# Substitutions in a nanobody against a YlxR domain protein

The starting design was a 125-residue nanobody (VHH), modelled with its CDR2 and CDR3 loops against a helical surface of a YlxR domain-containing protein from Chloroflexota. Nothing was measured experimentally: all structures and binding effects were computational predictions.

Target sequence: MVKTASKQTKRPKHVPLRTCISCRETKSKRELLRVVRTPDGHVLIDDTGKKSGRGAYLCARLTCWKNALKSKRLEHEFEIAISDEDRANLEAYVATLPTD

Starting nanobody: QVQLVESGGGSVQAGGSLRLSCAASGKTFSIQRFGWFRQAPGKEREGVAALSVLFDSAYYADSVKGRFTVSLDNAKNTVYLQMNSLKPEDTALYYCAAEVRPSVDVLDPDVYDYWGQGTQVTVSA

Co-folded model of the target and the binder:
Amino acid sequence: MVKTASKQTKRPKHVPLRTCISCRETKSKRELLRVVRTPDGHVLIDDTGKKSGRGAYLCARLTCWKNALKSKRLEHEFEIAISDEDRANLEAYVATLPTD
Amino acid sequence: QVQLVESGGGSVQAGGSLRLSCAASGKTFSIQRFGWFRQAPGKEREGVAALSVLFDSAYYADSVKGRFTVSLDNAKNTVYLQMNSLKPEDTALYYCAAEVRPSVDVLDPDVYDYWGQGTQVTVSA
């Protein structure tokens, strides 16, 4: 979906949209999980949207996270190697997500 | 309701190699992670390697990084530990373990639900 500028012809519903870095679908931000690279180099889930750092979004679906964690997409996105500790934490969090 | 059976232990001279196997049976679909642990006489059981089944992620203790490799044959429900460049300090009873619930403590024996009987590895100088 191409992001376009707002128009004043009608009062639209403002729903922030983001693109999942795994499946490349554009969805409401509420349907996605934010993962963040913090300033001190940790990679973790940002439940509140308030954590400082470079953010990326993935669907709250196991398949999107499996693909991202098996590939180097997160590491390329954040330009950092994900530590064993951060990877284990991410895996534990996302293991319970629905498959589809 | 998972059974684990280790094999492949034995005696080898320092610098040698061994491959341990752990065959899983029972409700193997429930296994989220396999772990390899070891216990030398007079020491606490320590984590050696772990493999996340779901994410295909391998984790290693610092003392074995670059020398040991964990892998899984899903068709056979068998996890392997390839041990290269063995040292006398690697002498221990080696255990296979399985975890069925997610946890962050990948090399902590307390989070593993099922255990094998162990297989002895002896490395002589």

Residues are numbered sequentially along each chain, not by an antibody scheme. In the binder's CDR2, Leu54 and Phe55 lay against target Leu62 and Lys66, and Phe55 also reached target Leu69, Glu91, Val94 and Ala95. Binder Ser57 and Tyr59 hydrogen-bonded to target Glu91, with the tyrosine resting along target Asp84, Arg87 and Ala88. In CDR3, Pro102 met target Ala92 and Ala95, and Val104 met target Asn89.

Each design was made from the best one so far, called the parent, and compared with it. All substitutions were in the binder.

## Design 1: Leu54 to Ala, Tyr59 to Val

With Ala54 and Val59 in place, the binder was predicted to underperform the parent by a wide margin. It could not be placed reliably on the target. Alanine probably fell short of target Leu62 and Lys66, and valine had no hydroxyl to offer target Glu91, but the two effects could not be separated.

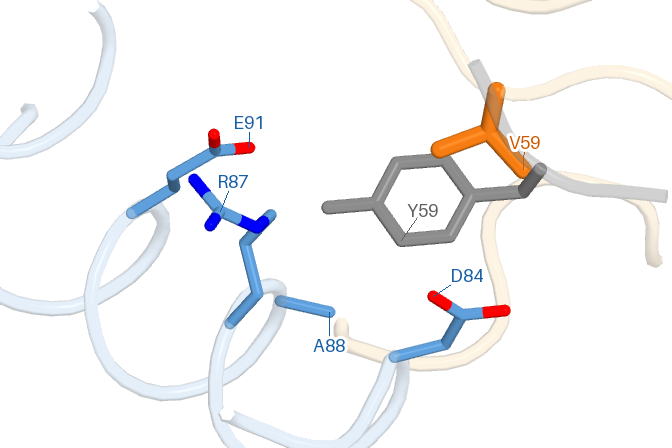
Tyr59 to Val, with the old side chain in gray, the new one in orange, and target Asp84, Arg87, Ala88 and Glu91 in blue. Each close-up shows one of several predicted models, with close polar atoms joined by dashes; the description keeps to bonds found in a majority of the models.

## Design 2: Phe55 to Tyr, Tyr59 to Lys

Carrying Tyr55 and Lys59, the binder was expected to attach far less firmly. No dependable binding arrangement emerged. Tyr55 would have brought a hydroxyl into a largely nonpolar patch, while Lys59 replaced an aromatic ring with a positive charge near target Arg87. Either could have contributed.

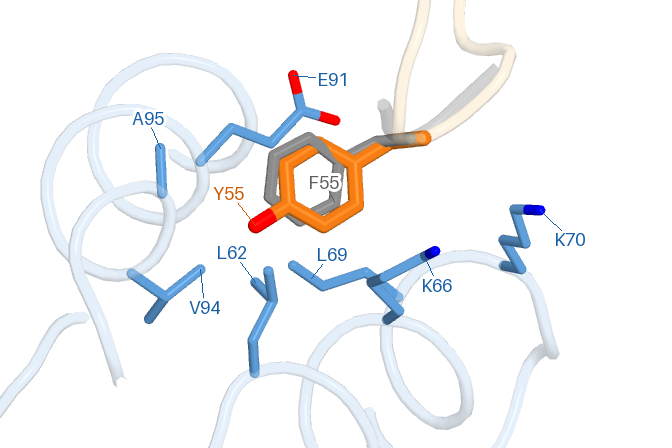
Phe55 to Tyr, overlaid on the parent's pose, among target residues including Leu62, Leu69, Glu91 and Val94.

## Design 3: Val104 to Pro

Val104 to Pro gave a better predicted binder than the parent. Proline kept valine's contact with target Asn89 and added target Ala92. Its compact ring may have fitted the helix surface more closely while restraining CDR3. This design became the parent.

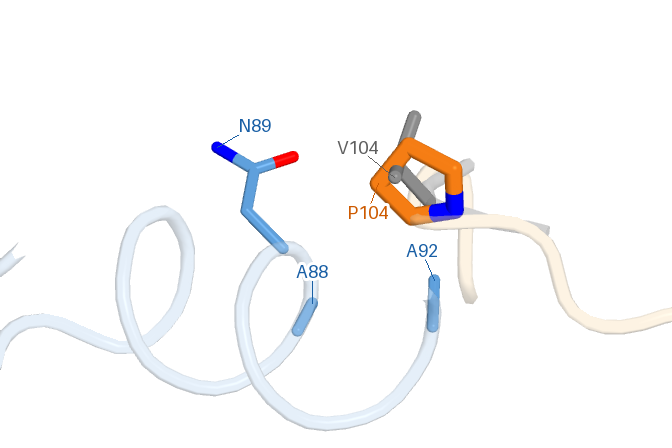
Val104 to Pro beside target Ala88, Asn89 and Ala92.

## Design 4: Phe55 to Ser, Tyr59 to Leu, Val106 to Asn

When Ser55, Leu59 and Asn106 were introduced, predicted binding went down sharply. The binder's position became uncertain. Val106 had only grazed target Ala88, so the likelier cause was removal of the CDR2 aromatic rings, along with the hydrogen bond from Tyr59 to target Glu91.

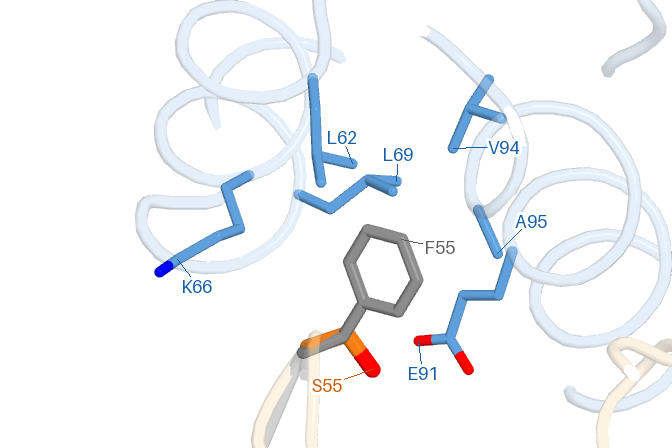
Phe55 to Ser, overlaid on the parent's pose, with target Leu62, Lys66, Leu69, Glu91, Val94 and Ala95.

## Design 5: Asp56 to Glu, Pro104 to Leu

With Glu56 and Leu104 in place, the binder fell far behind the parent in the predictions. There was no trustworthy model of its contacts. In the parent, Asp56 had brushed target Lys70 and Pro104 had rested on target Asn89 and Ala92. The longer side chains may have fitted poorly at either site.

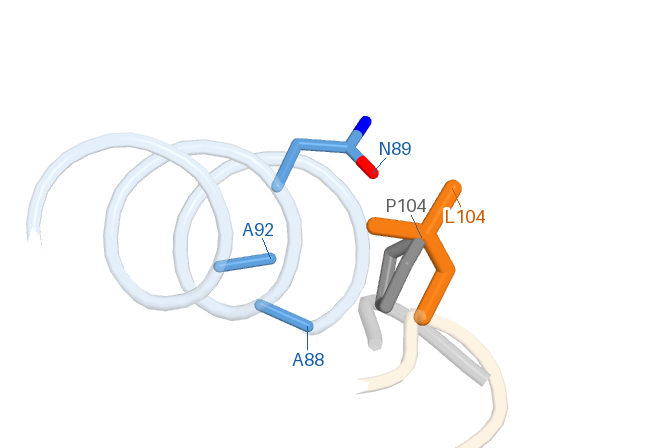
Pro104 to Leu near target Ala88, Asn89 and Ala92.

## Design 6: Phe55 to Ile

Carrying Ile55, the binder was predicted to hold the target much less firmly. Isoleucine kept target Leu69 and Glu91 and picked up Arg87, but lost Leu62, Lys66, Val94 and Ala95.

The surrounding interface shifted too. Target Glu91 gained a salt bridge from binder Arg33 and a hydrogen bond from binder Ser52, while losing the one from Ser57. Binder Asp56 settled against target Lys70, and binder Pro102 left target Ala92. The new contacts apparently could not replace a flat ring spanning the patch.

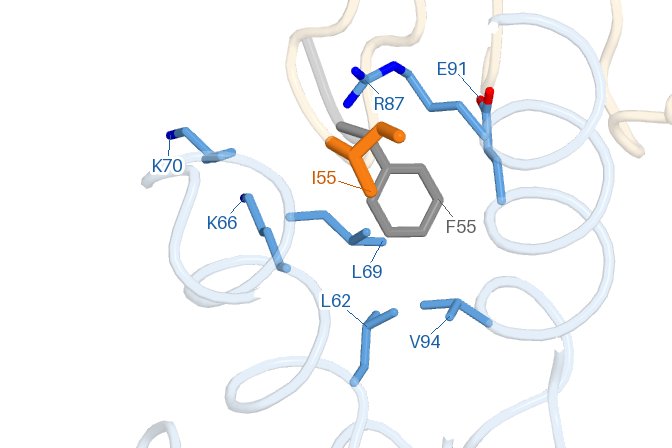
Phe55 to Ile among target residues including Leu62, Lys66, Leu69, Arg87 and Glu91.

## Design 7: Pro102 to Leu, Asp105 to Tyr

Leu102 with Tyr105 made a binder predicted to be better than the parent. Leu102 touched target Glu91 and Ala95, where proline had touched Ala92 and Ala95, and binder Tyr59 gained a hydrogen bond to the backbone of target Ala88. Position 105 made no lasting contact before or after. Leucine's reach may have helped, but so may an indirect effect of replacing the aspartate. Both substitutions were carried forward.

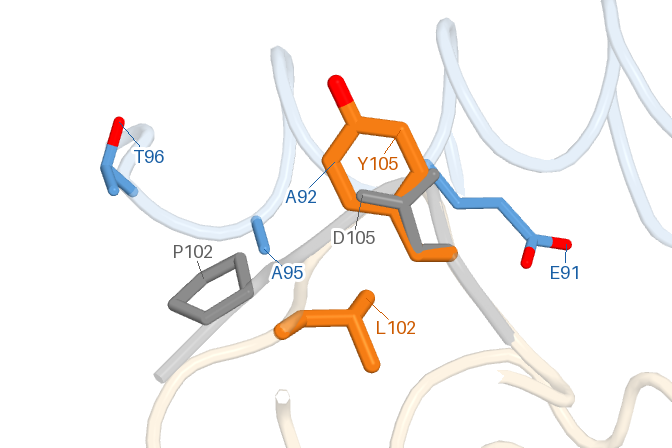
Pro102 to Leu and Asp105 to Tyr, with target Glu91, Ala92, Ala95 and Thr96.

## Design 8: Phe34 to Tyr, Arg101 to Lys

When Tyr34 and Lys101 were introduced, predicted binding stayed about flat. Both substitutions were conservative, and neither position engaged the target steadily in either form. The parent was retained.

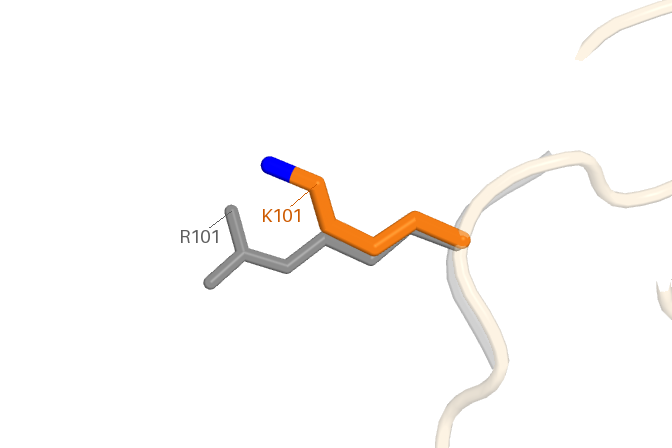
Arg101 to Lys, with no target residue near enough to be drawn.

## Design 9: Gln32 to Ser, Ser52 to Thr, Val106 to Thr

With Ser32, Thr52 and Thr106 in place, the binder roughly matched the parent in predicted binding. Thr52 turned a marginal contact with target Glu91 into a hydrogen bond, and binder Pro104 gained target Ala88. Meanwhile, target Ala95 lost its contact with binder Leu102 and its faint one with position 32. Thr106 skimmed target Ala88 as valine had. Gains and losses may have cancelled, and the substitutions were not kept.

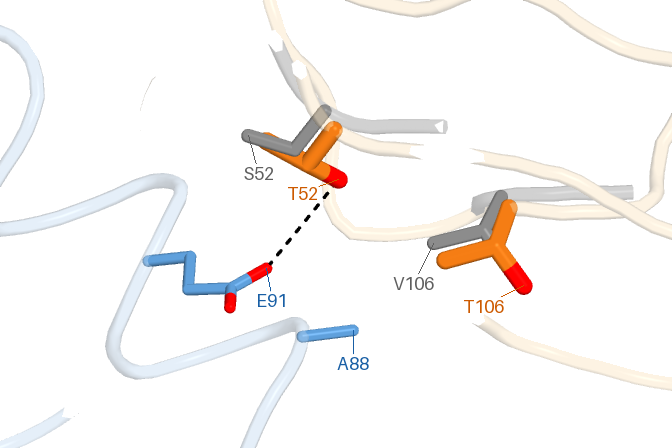
Ser52 to Thr and Val106 to Thr, with target Ala88 and Glu91.

## Design 10: Gln32 to Ser

Carrying Ser32 alone, the binder was expected to attach about as firmly as the parent. The shorter side chain gave up glutamine's glancing contact with target Ala95, which therefore seemed to contribute little.

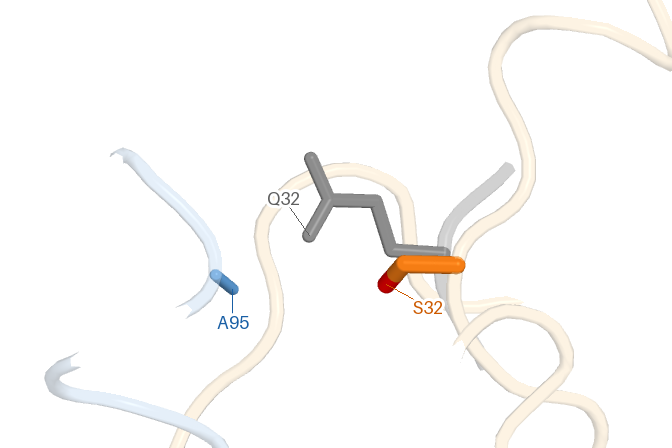
Gln32 to Ser near target Ala95.

## Design 11: Val53 to Pro, Val100 to Leu, Asp110 to Arg

Pro53, Leu100 and Arg110 together gave a better predicted binder than the parent. None of these positions had a persistent target contact before or after, but binder Arg33 gained a salt bridge to target Glu91. A change in loop shape or charge balance could have favored that pairing, although the contacts did not reveal which substitution mattered. This design became the parent.

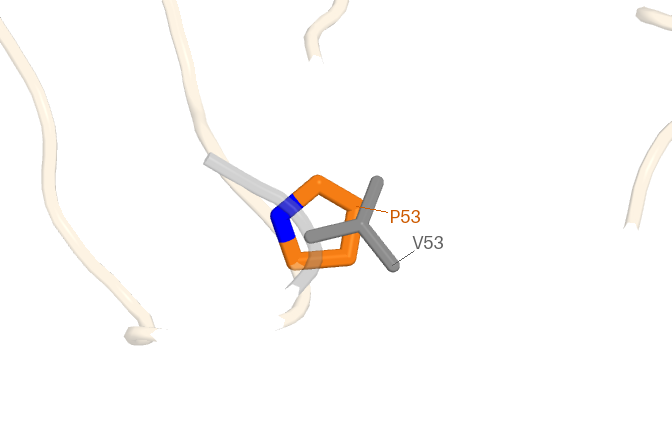
Val53 to Pro, with no target residue close enough to appear.

## Design 12: Pro104 to Leu

When Pro104 alone was changed to Leu, predicted binding went down. Leucine kept target Asn89 but lost Ala92, and the salt bridge between binder Arg33 and target Glu91 disappeared. Valine had also missed target Ala92, suggesting that proline's shape mattered more here than hydrophobic bulk.

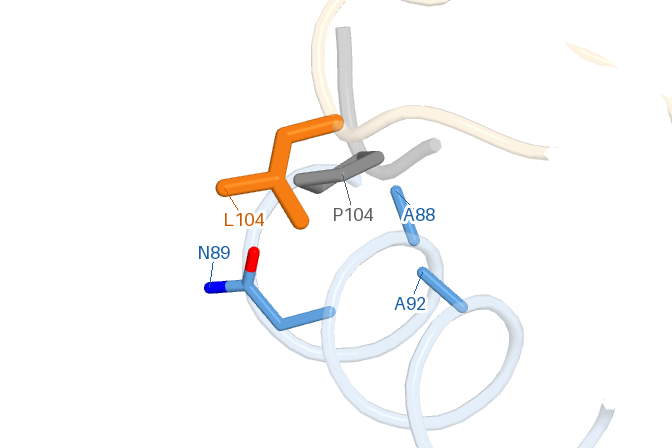
Pro104 to Leu beside target Ala88, Asn89 and Ala92.

## Design 13: Gln32 to Ser, Phe34 to Tyr, Val106 to Thr

With Ser32, Tyr34 and Thr106 in place, the binder was computed to perform much like the parent. Position 32 lost its slight touch on target Ala95, position 34 still had no stable contact, and position 106 remained at the fringe of target Ala88. The parent was unchanged.

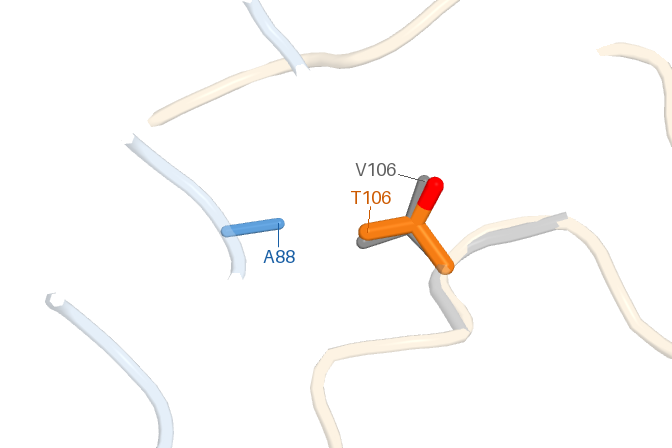
Val106 to Thr near target Ala88.

## Design 14: Gln32 to Ile, Leu54 to Val, Tyr59 to Asp

Carrying Ile32, Val54 and Asp59, the binder was predicted to attach far more weakly. Its placement could not be established. Gln32 had been peripheral, but Leu54 had covered target Leu62, Lys66 and Ala95, a span that valine might not reach. Asp59 removed the tyrosine ring and hydroxyl and would have put a negative charge near target Asp84 and Glu91. Both lost packing and repulsion were plausible causes.

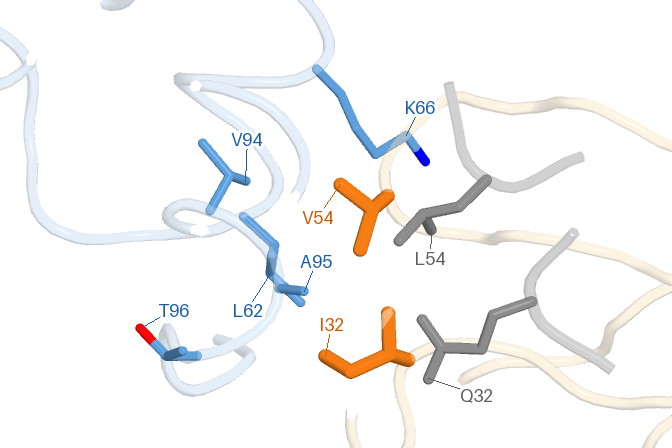
Leu54 to Val and Gln32 to Ile, with target Leu62, Lys66, Val94, Ala95 and Thr96.

## Design 15: Gln32 to Ser, Arg101 to Lys

Ser32 with Lys101 gave a binder predicted to be on par with the parent. The faint contact with target Ala95 vanished again, while Lys101 preserved a positive charge at a position with no regular target partner. Neither substitution was carried forward.

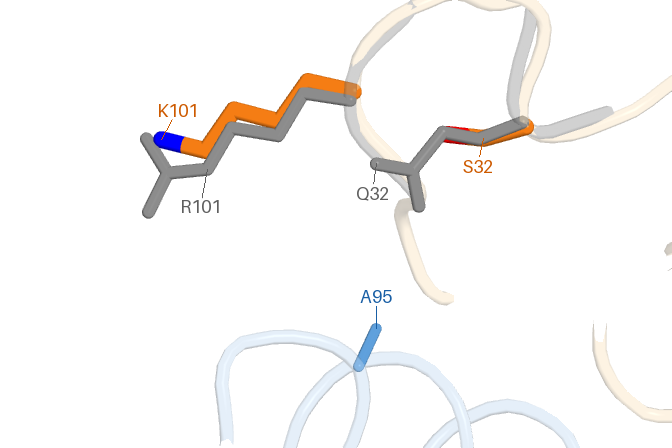
Gln32 to Ser and Arg101 to Lys, with target Ala95.

## Design 16: Phe55 to Tyr

When Phe55 alone was changed to Tyr, predicted binding dropped steeply. Tyrosine retained target Lys66, Leu69, Glu91 and Val94 and formed a hydrogen bond to the Glu91 backbone. However, it lost target Leu62 and Ala95, and binder Leu54 also parted from that alanine. Accommodating the hydroxyl probably displaced the ring, costing more in packing than the hydrogen bond returned.

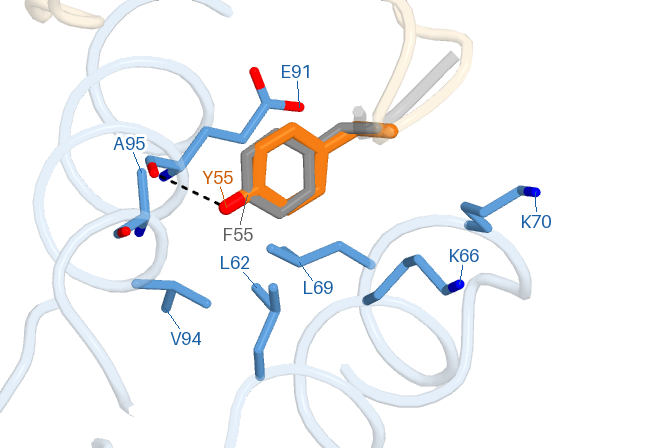
Phe55 to Tyr among target residues including Leu62, Leu69, Glu91, Val94 and Ala95.

## Design 17: Ser52 to Thr, Val106 to Thr

With Thr52 and Thr106 in place, the binder came out about level with the parent in the predictions. Ser52 had no consistent contact in this parent, and threonine only just reached target Glu91. Thr106, similar in shape to valine, stayed in light contact with target Ala88. The parent was kept.

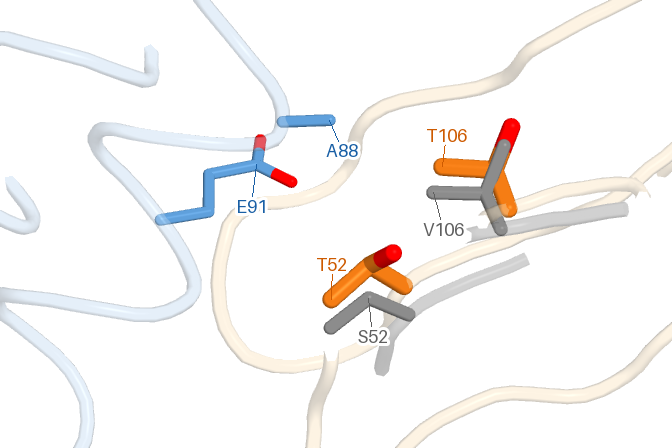
Val106 to Thr and Ser52 to Thr beside target Ala88 and Glu91.

## Design 18: Phe55 to Trp, Leu102 to Lys, Pro104 to Asp

Carrying Trp55, Lys102 and Asp104, the binder was expected to attach far less firmly. No convincing complex was obtained. Tryptophan may have been too large for the phenylalanine site, and the other substitutions put charges where nonpolar side chains had covered target Ala92 and Ala95. Their separate contributions were unknown.

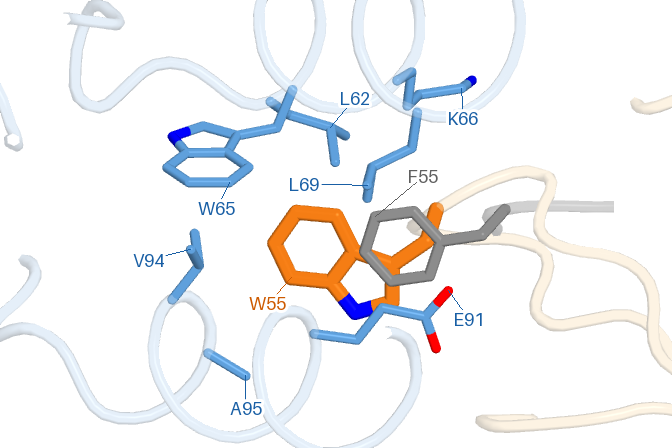
Phe55 to Trp among target residues including Leu62, Trp65, Leu69 and Val94.

## The resulting nanobody

Design 11 was the best overall, with far better predicted binding than the start. It carried Val53 to Pro, Val100 to Leu, Pro102 to Leu, Val104 to Pro, Asp105 to Tyr and Asp110 to Arg. Its interface was modelled with confidence and retained the original contacts of binder Leu54, Phe55, Ser57 and Tyr59.

Final nanobody: QVQLVESGGGSVQAGGSLRLSCAASGKTFSIQRFGWFRQAPGKEREGVAALSPLFDSAYYADSVKGRFTVSLDNAKNTVYLQMNSLKPEDTALYYCAAELRLSPYVLDPRVYDYWGQGTQVTVSA

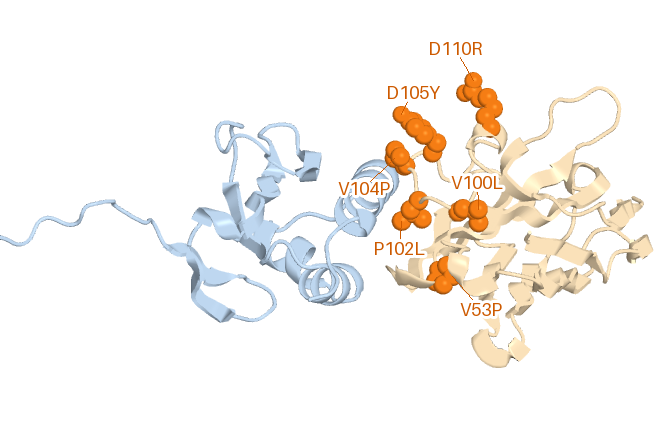
The whole final complex, with the target in pale blue, the binder in pale orange and the side chains that differ from the start as orange spheres.

## What this target wants from a binder

The predictions favored phenylalanine at binder position 55, set against target Leu62, Lys66, Leu69, Glu91, Val94 and Ala95. Isoleucine and tyrosine each caused a large predicted loss alone. The predictions also favored keeping leucine at 54 and tyrosine at 59, though these were only replaced alongside other residues.

In CDR3, proline was preferred to valine or leucine at 104, against target Asn89 and Ala92. Leucine at 102 covered target Glu91, Ala92 and Ala95 in the final model, but its benefit was not separated from that of binder Tyr105. Around this packing, the favored design gave the target's acidic residues complementary partners: binder Arg33, Ser57 and Tyr59 for target Glu91, and binder framework Lys65 in a salt bridge with target Asp84.

The modest substitutions tried at binder positions 32, 34, 52, 101 and 106 made little predicted difference, whereas the combined change at 53, 100 and 110 helped without touching the target. The predictions argued against replacing the CDR2 aromatics or trading their close fit for an extra hydrogen bond. Less directly, they argued against placing charges at 59, 102 or 104.